# Reading a nanobody interface, swap by swap

The target was a DUF2188 domain-containing protein from Cupriavidus.

Target sequence: MASKDVHVVAAGDRWAVVADGGHGRETFRTQKEAIAAGWEQARQRQVDLLIHGRDGHVRERNRFGTEPADASG

Starting nanobody, numbered sequentially along the chain: QVQLVESGGGLVQAGGSLRLSCTASGRTSSINSMAWFRQAPGKERDRVSAIRWSGGITWYHDSVKGRFTISRDNAKNTVYLQMNSLKPEDTAVYYCAAQVRVSEDDPDSEWYWGQGTQVTVSS

Predicted starting complex, target first:
């Protein structure tokens, strides 16, 4: 269950970083700022980062919580 | 897909420096981020450093912070790991990895891996 993933979502004229579980909702003026904050949170928590567009659709998932596949050539 | 080719590994004395390079080819426009991992004999693979492709956000494991620097060359689709003040405990196989978007219609991502390059730090 990836319930603790971090999301970057539009929040009116601003952008918010939201973790599953409902704790704290920090907002930022730009998406770039929110992505930087979300990246740090997702990496620290070892969970995925989901970046949403203004339409609410997920545009990008960064996999920090899933172990990568073994190296292969 | 994406292919990754590492270079720059070798043998170096403690206190020395090495610069690793990793060049990506293939679906490089779909790369979300690149990272360096390392695996020492008998240990699990650890994350060393990462860089987001867009915007250049970086991350470092505490054990390398201040000594290693990740950077990228956008024109060459290449990421670098500058390793300074090397210690014997940095000895490992270093792997380049890329997190790549599955498709234009699927925002999910997959990891792609290089073959690894050996770094050996002697005392």
């Amino acid at each position: 269950m990836a319930s603790k993933d971090v999301h970057v979502v539009a929040a009116g004229d601003r952008w918010a970083v939201v973790a599953d579980g409902g704790h704290g909702r920090e907002t930022f003026r730009t998406q770039k700022e929110a992505i930087a904050a979300g990246w740090e949170q997702a990496r620290q928590r070892q969970v995925d980062l989901l970046i949403h567009g203004r339409d609410g659709h997920v545009r990008e998932r960064n996999r920090f919580g899933t172990e990568p596949a073994d190296a292969s050539g | 897909q994406v292919q990754l080719v590492e270079s720059g590994g070798g043998l170096v004395q403690a206190g020395g420096s090495l610069r690793l390079s990793c060049t990506a080819s293939g679906r490089t426009s779909s790369i979300n981020s690149m990272a360096w991992f390392r695996q020492a004999p008998g240990k699990e693979r650890d994350r060393v450093s990462a860089i987001r492709w867009s915007g250049g956000i970086t991350w470092y494991h505490d054990s390398v912070k201040g000594r290693f620097t990740i950077s990228r060359d956008n024109a060459k689709n290449t990421v670098y790991l500058q390793m300074n003040s090397l210690k014997p405990e940095d000895t490992a196989v270093y792997y380049c990895a890329a997190q790549v978007r599955v498709s234009e219609d699927d925002p999910d991502s997959e990891w792609y891996w290089g073959q690894g390059t050996q770094v050996t730090v002697s005392s």

Every structure and every effect on binding described here came from computation rather than experiment.

## CDR3 and the target's strands

The first design made the swaps R101Y/D108N in the nanobody's CDR3 loop. The starting design, the initial baseline, had no reliable placement on the target, so neither old residue had contacts to read. The variant scored below it and was dropped. It could not be placed reliably either, leaving the result unexplained.

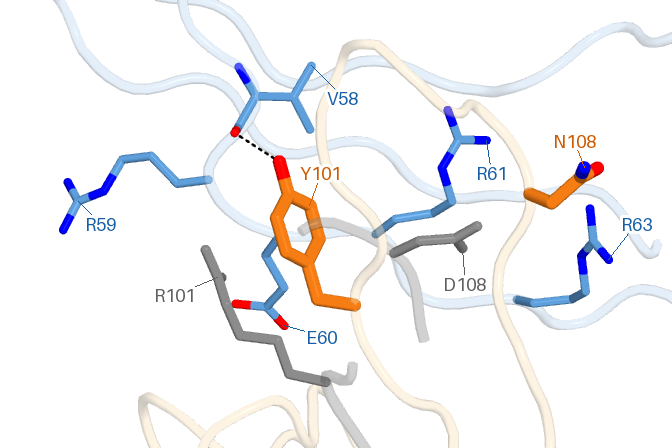
R101Y/D108N near target residues V58 to R61 and R63, with old side chains gray, new ones orange and the target's blue. Each close-up shows one of several predicted models, with close polar atoms joined by dashes; some don't hold up in repeat predictions, and the text doesn't count them.

Next came P107Y/W111F, also in CDR3 and again without known starting contacts. The modelled interface improved, and this became the baseline. In a now well-defined pose, Y107 lay against target L50 and V58 through R61, sharing a backbone hydrogen bond with R61. F111 met target R63 and P68 and paired its backbone with A71's. Proline lacks a backbone NH, so replacing it may have eased strand pairing, though either swap could have contributed.

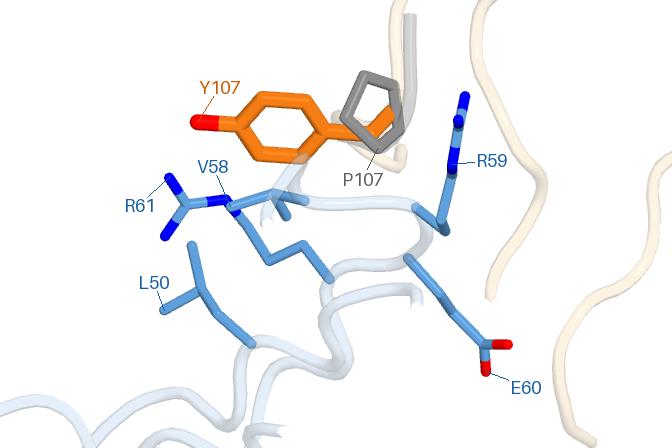
P107Y beside target L50 and V58 to R61.

## CDR1 and CDR2 around target W39 and E60

R52H/G55R changed CDR2, where R52 had rested on target I35 and W39 and formed a salt bridge with E60, while G55 grazed K32. This scored below the baseline. H52 retained W39 and hydrogen-bonded to E60; R55 took over the salt bridge and reached Q31, K32 and I35. Elsewhere, the nanobody's R47 and R101 lost hydrogen bonds to the target backbone, perhaps outweighing those gains.

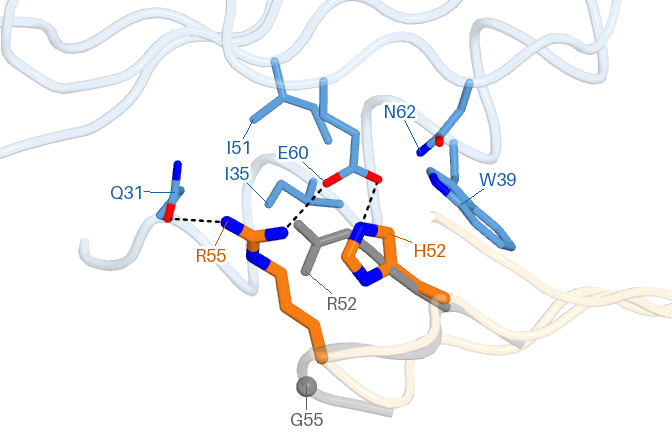
R52H/G55R among target residues including Q31, I35, W39 and E60.

S33F/G55R paired the same replacement of the glycine near target K32 with a swap in CDR1, where S33 had touched target W39. It was predicted to be severely damaging. No dependable pose emerged; possibly a new ring and a second arginine crowded the nanobody's R52.

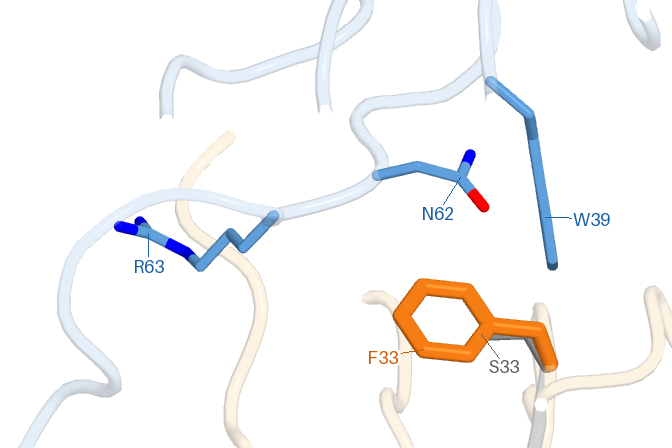
S33F laid onto the earlier design's pose, with target W39, N62 and R63.

S33F/R52H/G55R combined these swaps, replacing residues that had touched target K32, I35, W39 and E60. It scored far above the baseline and replaced it. F33 nestled against target W39, N62 and F64. H52 touched W39 and hydrogen-bonded to E60, while R55 lay on I35, made a backbone hydrogen bond to K32 and formed the E60 salt bridge.

Omitting either S33F or R52H had given a loss, so the swaps depended on one another. Plausibly, the compact histidine left room for phenylalanine to join the target's aromatic patch while R55 supplied the positive charge.

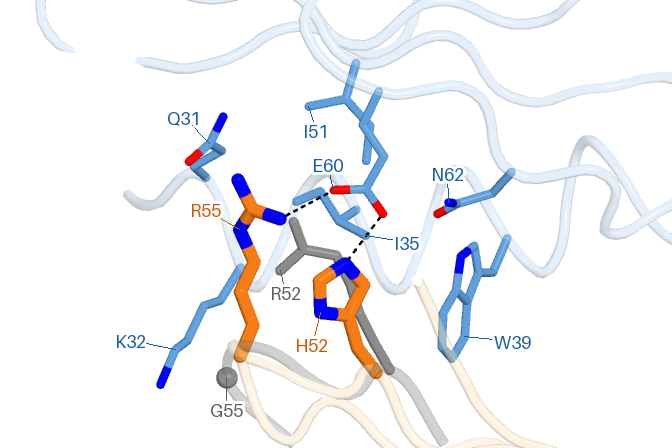
R52H/G55R with target residues including K32, I35, W39 and E60.

## Along the target's R59 to F64 stretch

E104D/D106S altered CDR3, where E104 had no lasting contact and D106 only brushed target R61. The pair was predicted to be tolerated without real gain, so the baseline stood. Neither new residue engaged the target, suggesting peripheral positions, although the nanobody's Y107 and D108 picked up contacts with R61.

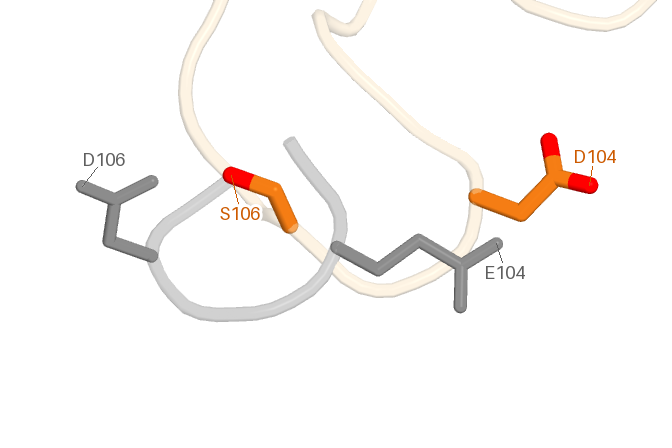
E104D/D106S with the old binder laid onto the new pose and no target residue near enough to draw.

F33S/S109G replaced the ring on target W39, N62 and F64, along with a serine hydrogen-bonded to R63 and the R61 backbone. The modelled interface deteriorated sharply. S33 still reached N62 and F64 but lost W39, and G109 merely skimmed R63. Lost aromatic packing and lost hydrogen bonds were both plausible causes.

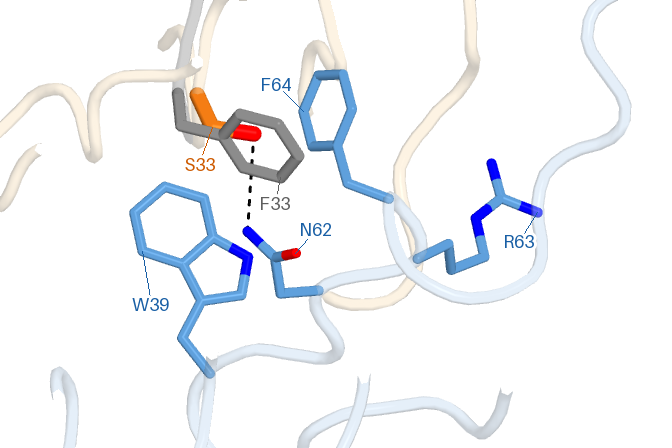
F33S beside target W39 and N62 to F64.

Before the swaps N32K/Y107F, N32 had touched target E60 and bonded to the R61 backbone, while Y107 covered V58 through E60. The design scored far below the baseline. K32 kept the hydrogen bond and F107 touched V58 and R61, but neither contacted E60, and the nanobody's S109 lost its bond to R61. The fit along this strand may have slipped.

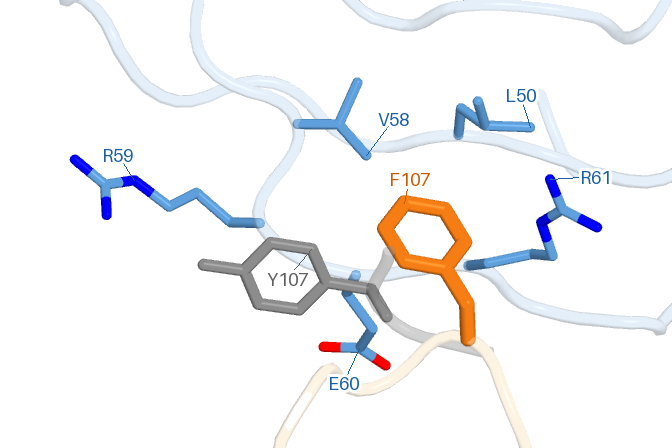
Y107F against target L50 and V58 to R61.

## The helix face and its neighboring strand

H52Y/I57W/Y107Q changed the histidine at target W39 and E60, the isoleucine on helix residues K32, I35, A36 and W39, and the tyrosine over V58 through E60. It was predicted to destabilize the complex greatly. No trustworthy pose remained, though bigger rings might have crowded the helix while glutamine offered the strand less surface.

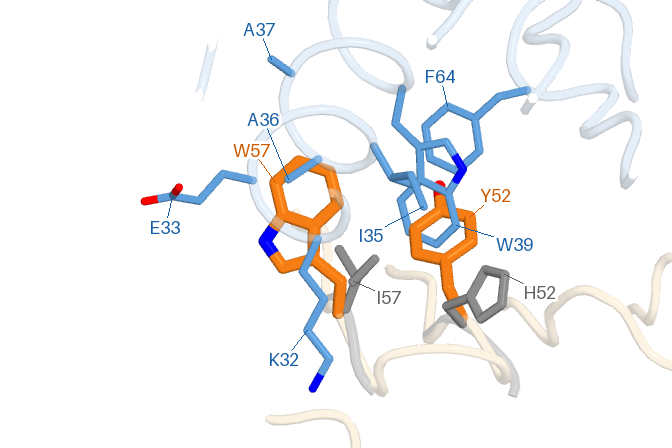
H52Y/I57W laid onto the earlier design's pose, with target residues including K32, I35, A36 and W39.

F33S/R55D/Y107P replaced the ring at target W39 and F64, the arginine paired with E60, and the tyrosine along V58 through E60. The result fell far below the baseline and had no clear placement. Aspartate could have repelled E60, but removing both aromatic side chains could equally explain the loss.

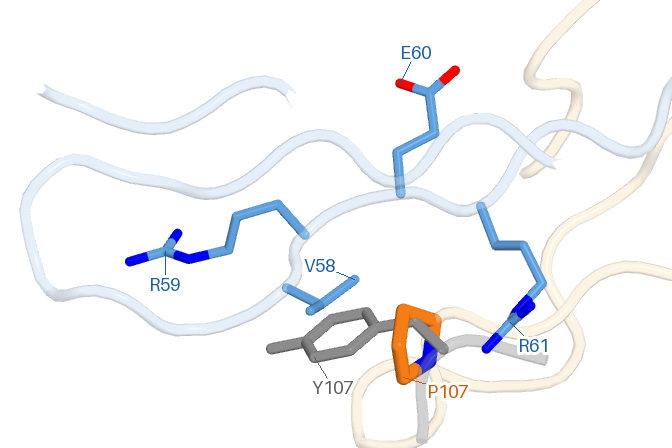
Y107P alongside target V58 to R61.

With F33W/S109I, the ring against target W39, N62 and F64 grew, and the serine bonded to R61 and R63 became hydrophobic. The prediction was heavy damage, with no settled pose. Tryptophan may have been too large, and isoleucine had no hydroxyl to offer the target backbone.

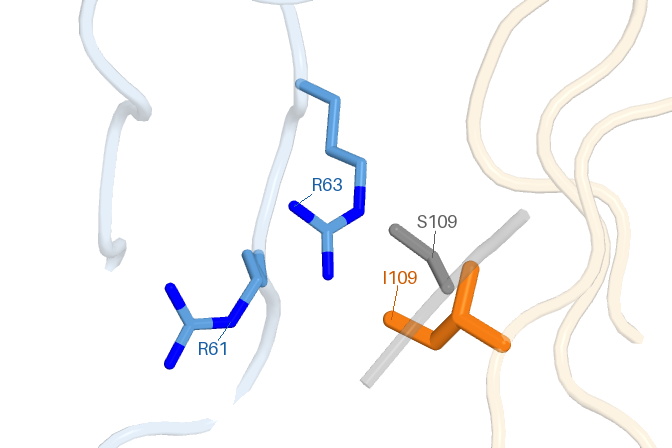
S109I laid onto the earlier design's pose, near target R61 and R63.

H52L/I57V exchanged the histidine contacting target W39 and E60 and shortened the isoleucine lying on the helix. The modelled interface deteriorated greatly, leaving no contacts that could be trusted. Leucine's side chain cannot hydrogen-bond to E60 and valine would cover less helix; either might have mattered.

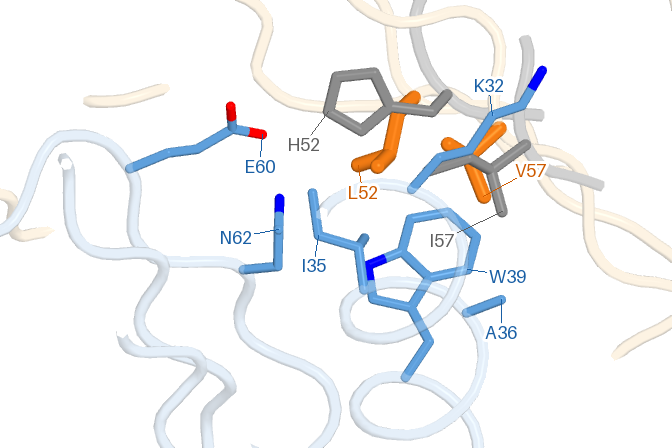
H52L/I57V with target K32, I35, A36, W39, E60 and N62.

A50I/H52Y/S109W enlarged the alanine against target W39 and F64, the histidine at W39 and E60, and the serine at R61 and R63. This design scored far below the baseline. Its placement was uncertain, so overcrowding at these close contacts was only a likely explanation.

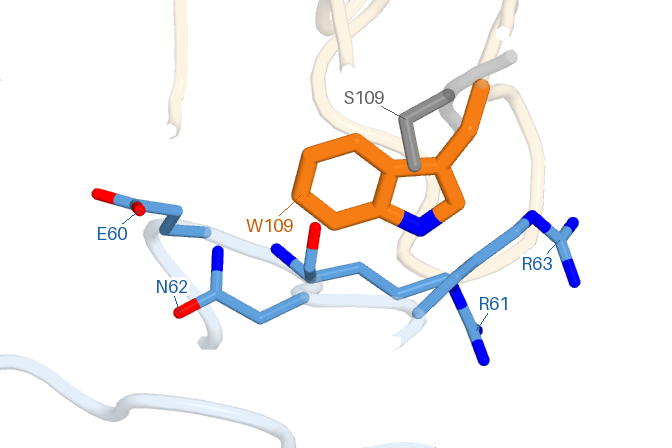
S109W laid onto the earlier design's pose, beside target E60 to R63.

N32S/A50Y shortened the asparagine at target E60 and R61 and put a ring where alanine had met W39 and F64. Strong destabilization of the complex was predicted, again without a reliable pose. Both larger residues tried at position 50 accompanied losses, suggesting limited room, though neither was tested alone.

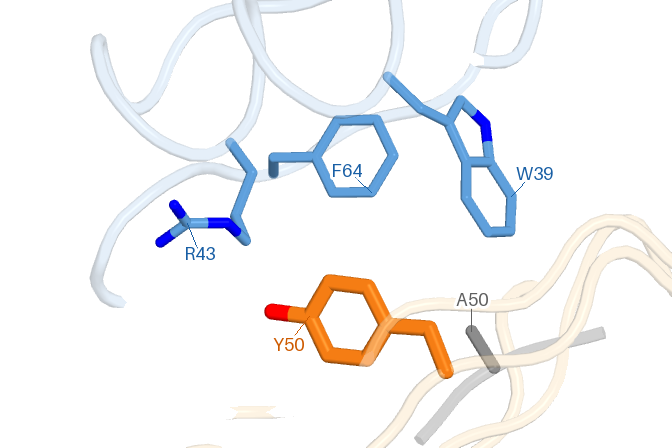
A50Y near target W39, R43 and F64.

## Around target R63 and the interface rim

In W53R/Q99D, the outgoing tryptophan had no persistent contact, while Q99 had touched target N62 and R63 and bonded to the backbones of R61 and R63. The pair was predicted to be advantageous and joined the baseline. R53 stayed clear of the target, and D99 only rested against R63, but the nanobody's R101 and Y107 regained hydrogen bonds to the target backbone. A negative charge may have suited this arginine-rich stretch, although neither swap was isolated.

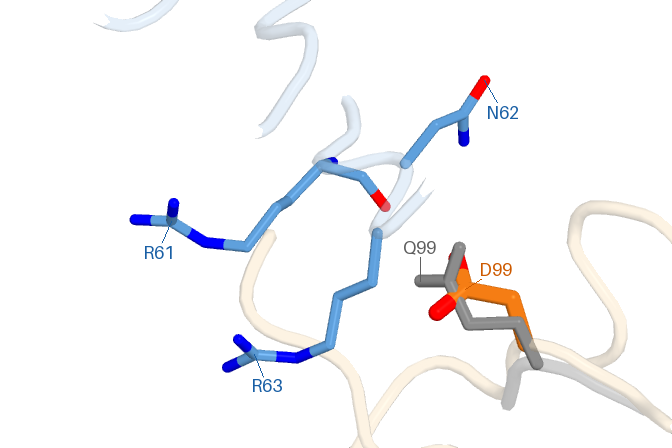
Q99D beside target R61, N62 and R63.

I57F/Y107G/F111Y altered the isoleucine on the target helix, the tyrosine across L50 and V58 through R61, and the phenylalanine on P68. It scored far below the baseline. Y111 added contact with R63, but F57 lost K32, G107 kept only its backbone bond to R61, and the nanobody's R55 lost its salt bridge. Reduced packing on strand and helix probably outweighed the gain.

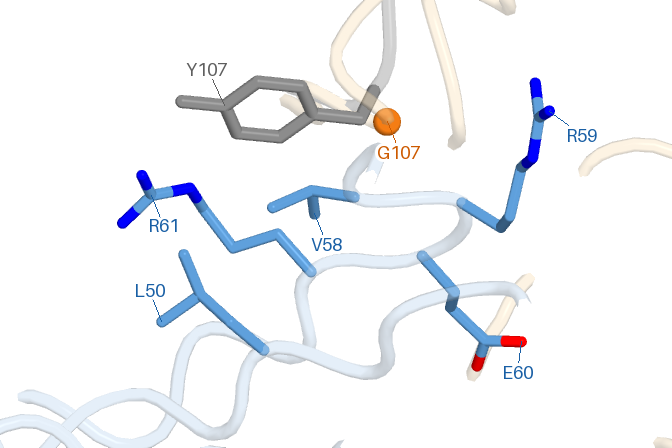
Y107G with target L50 and V58 to R61.

I51V/E110D/Y112R changed nanobody residues that had only glancing contact with target W39, R63 and A71, respectively. The modelled interface was essentially unchanged, and the swaps were not kept. V51 and D110 remained marginal and R112 made no lasting contact, consistent with positions that contributed little.

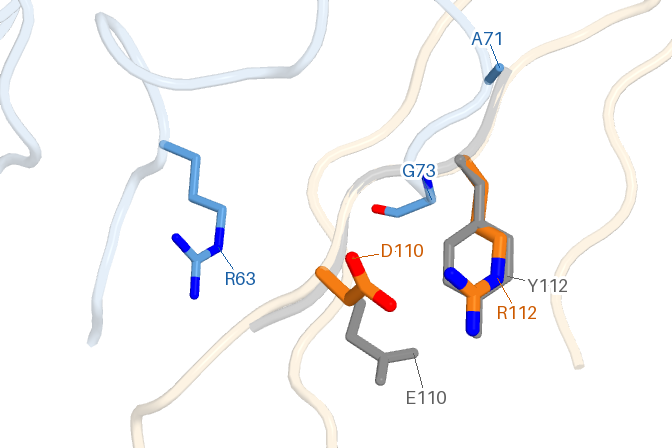
E110D/Y112R near target R63, A71 and G73.

## The whole interface

The best design carried S33F/R52H/W53R/G55R/Q99D/P107Y/W111F. It scored far above the start, with a confidently predicted interface.

Final sequence: QVQLVESGGGLVQAGGSLRLSCTASGRTSSINFMAWFRQAPGKERDRVSAIHRSRGITWYHDSVKGRFTISRDNAKNTVYLQMNSLKPEDTAVYYCAADVRVSEDDYDSEFYWGQGTQVTVSS

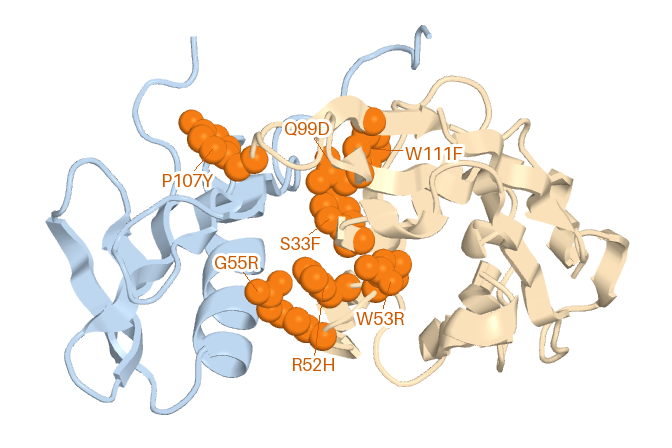
The final complex, with the target pale blue, the nanobody pale orange and side chains that differ from the start as orange spheres.

The predictions favored a binder that covered the target's W39 and F64 with closely fitted side chains: phenylalanine at 33, a small alanine at 50 and the unchanged W59, with isoleucine at 57 along the helix. At target E60, they favored a hydrogen-bonding histidine at 52 and a positive arginine at 55, provided F33 was present too.

Along the target's V58 to R63, the preferred nanobody offered tyrosine at 107, small hydrogen-bonding residues at 32 and 109, and acidic D99 and D108 near the arginines, the latter forming salt bridges with R61 and R63. Farther along, framework R47 paired with target E67, and F111 rested on P68.

Because swaps came in groups, the cautions were inferences: avoid extra bulk at 50, resizing 33, 57 or 109, replacing N32, H52 or Y107, or placing a negative charge at 55. The swaps tried at nanobody positions 51, 104, 106, 110 and 112 made little predicted difference.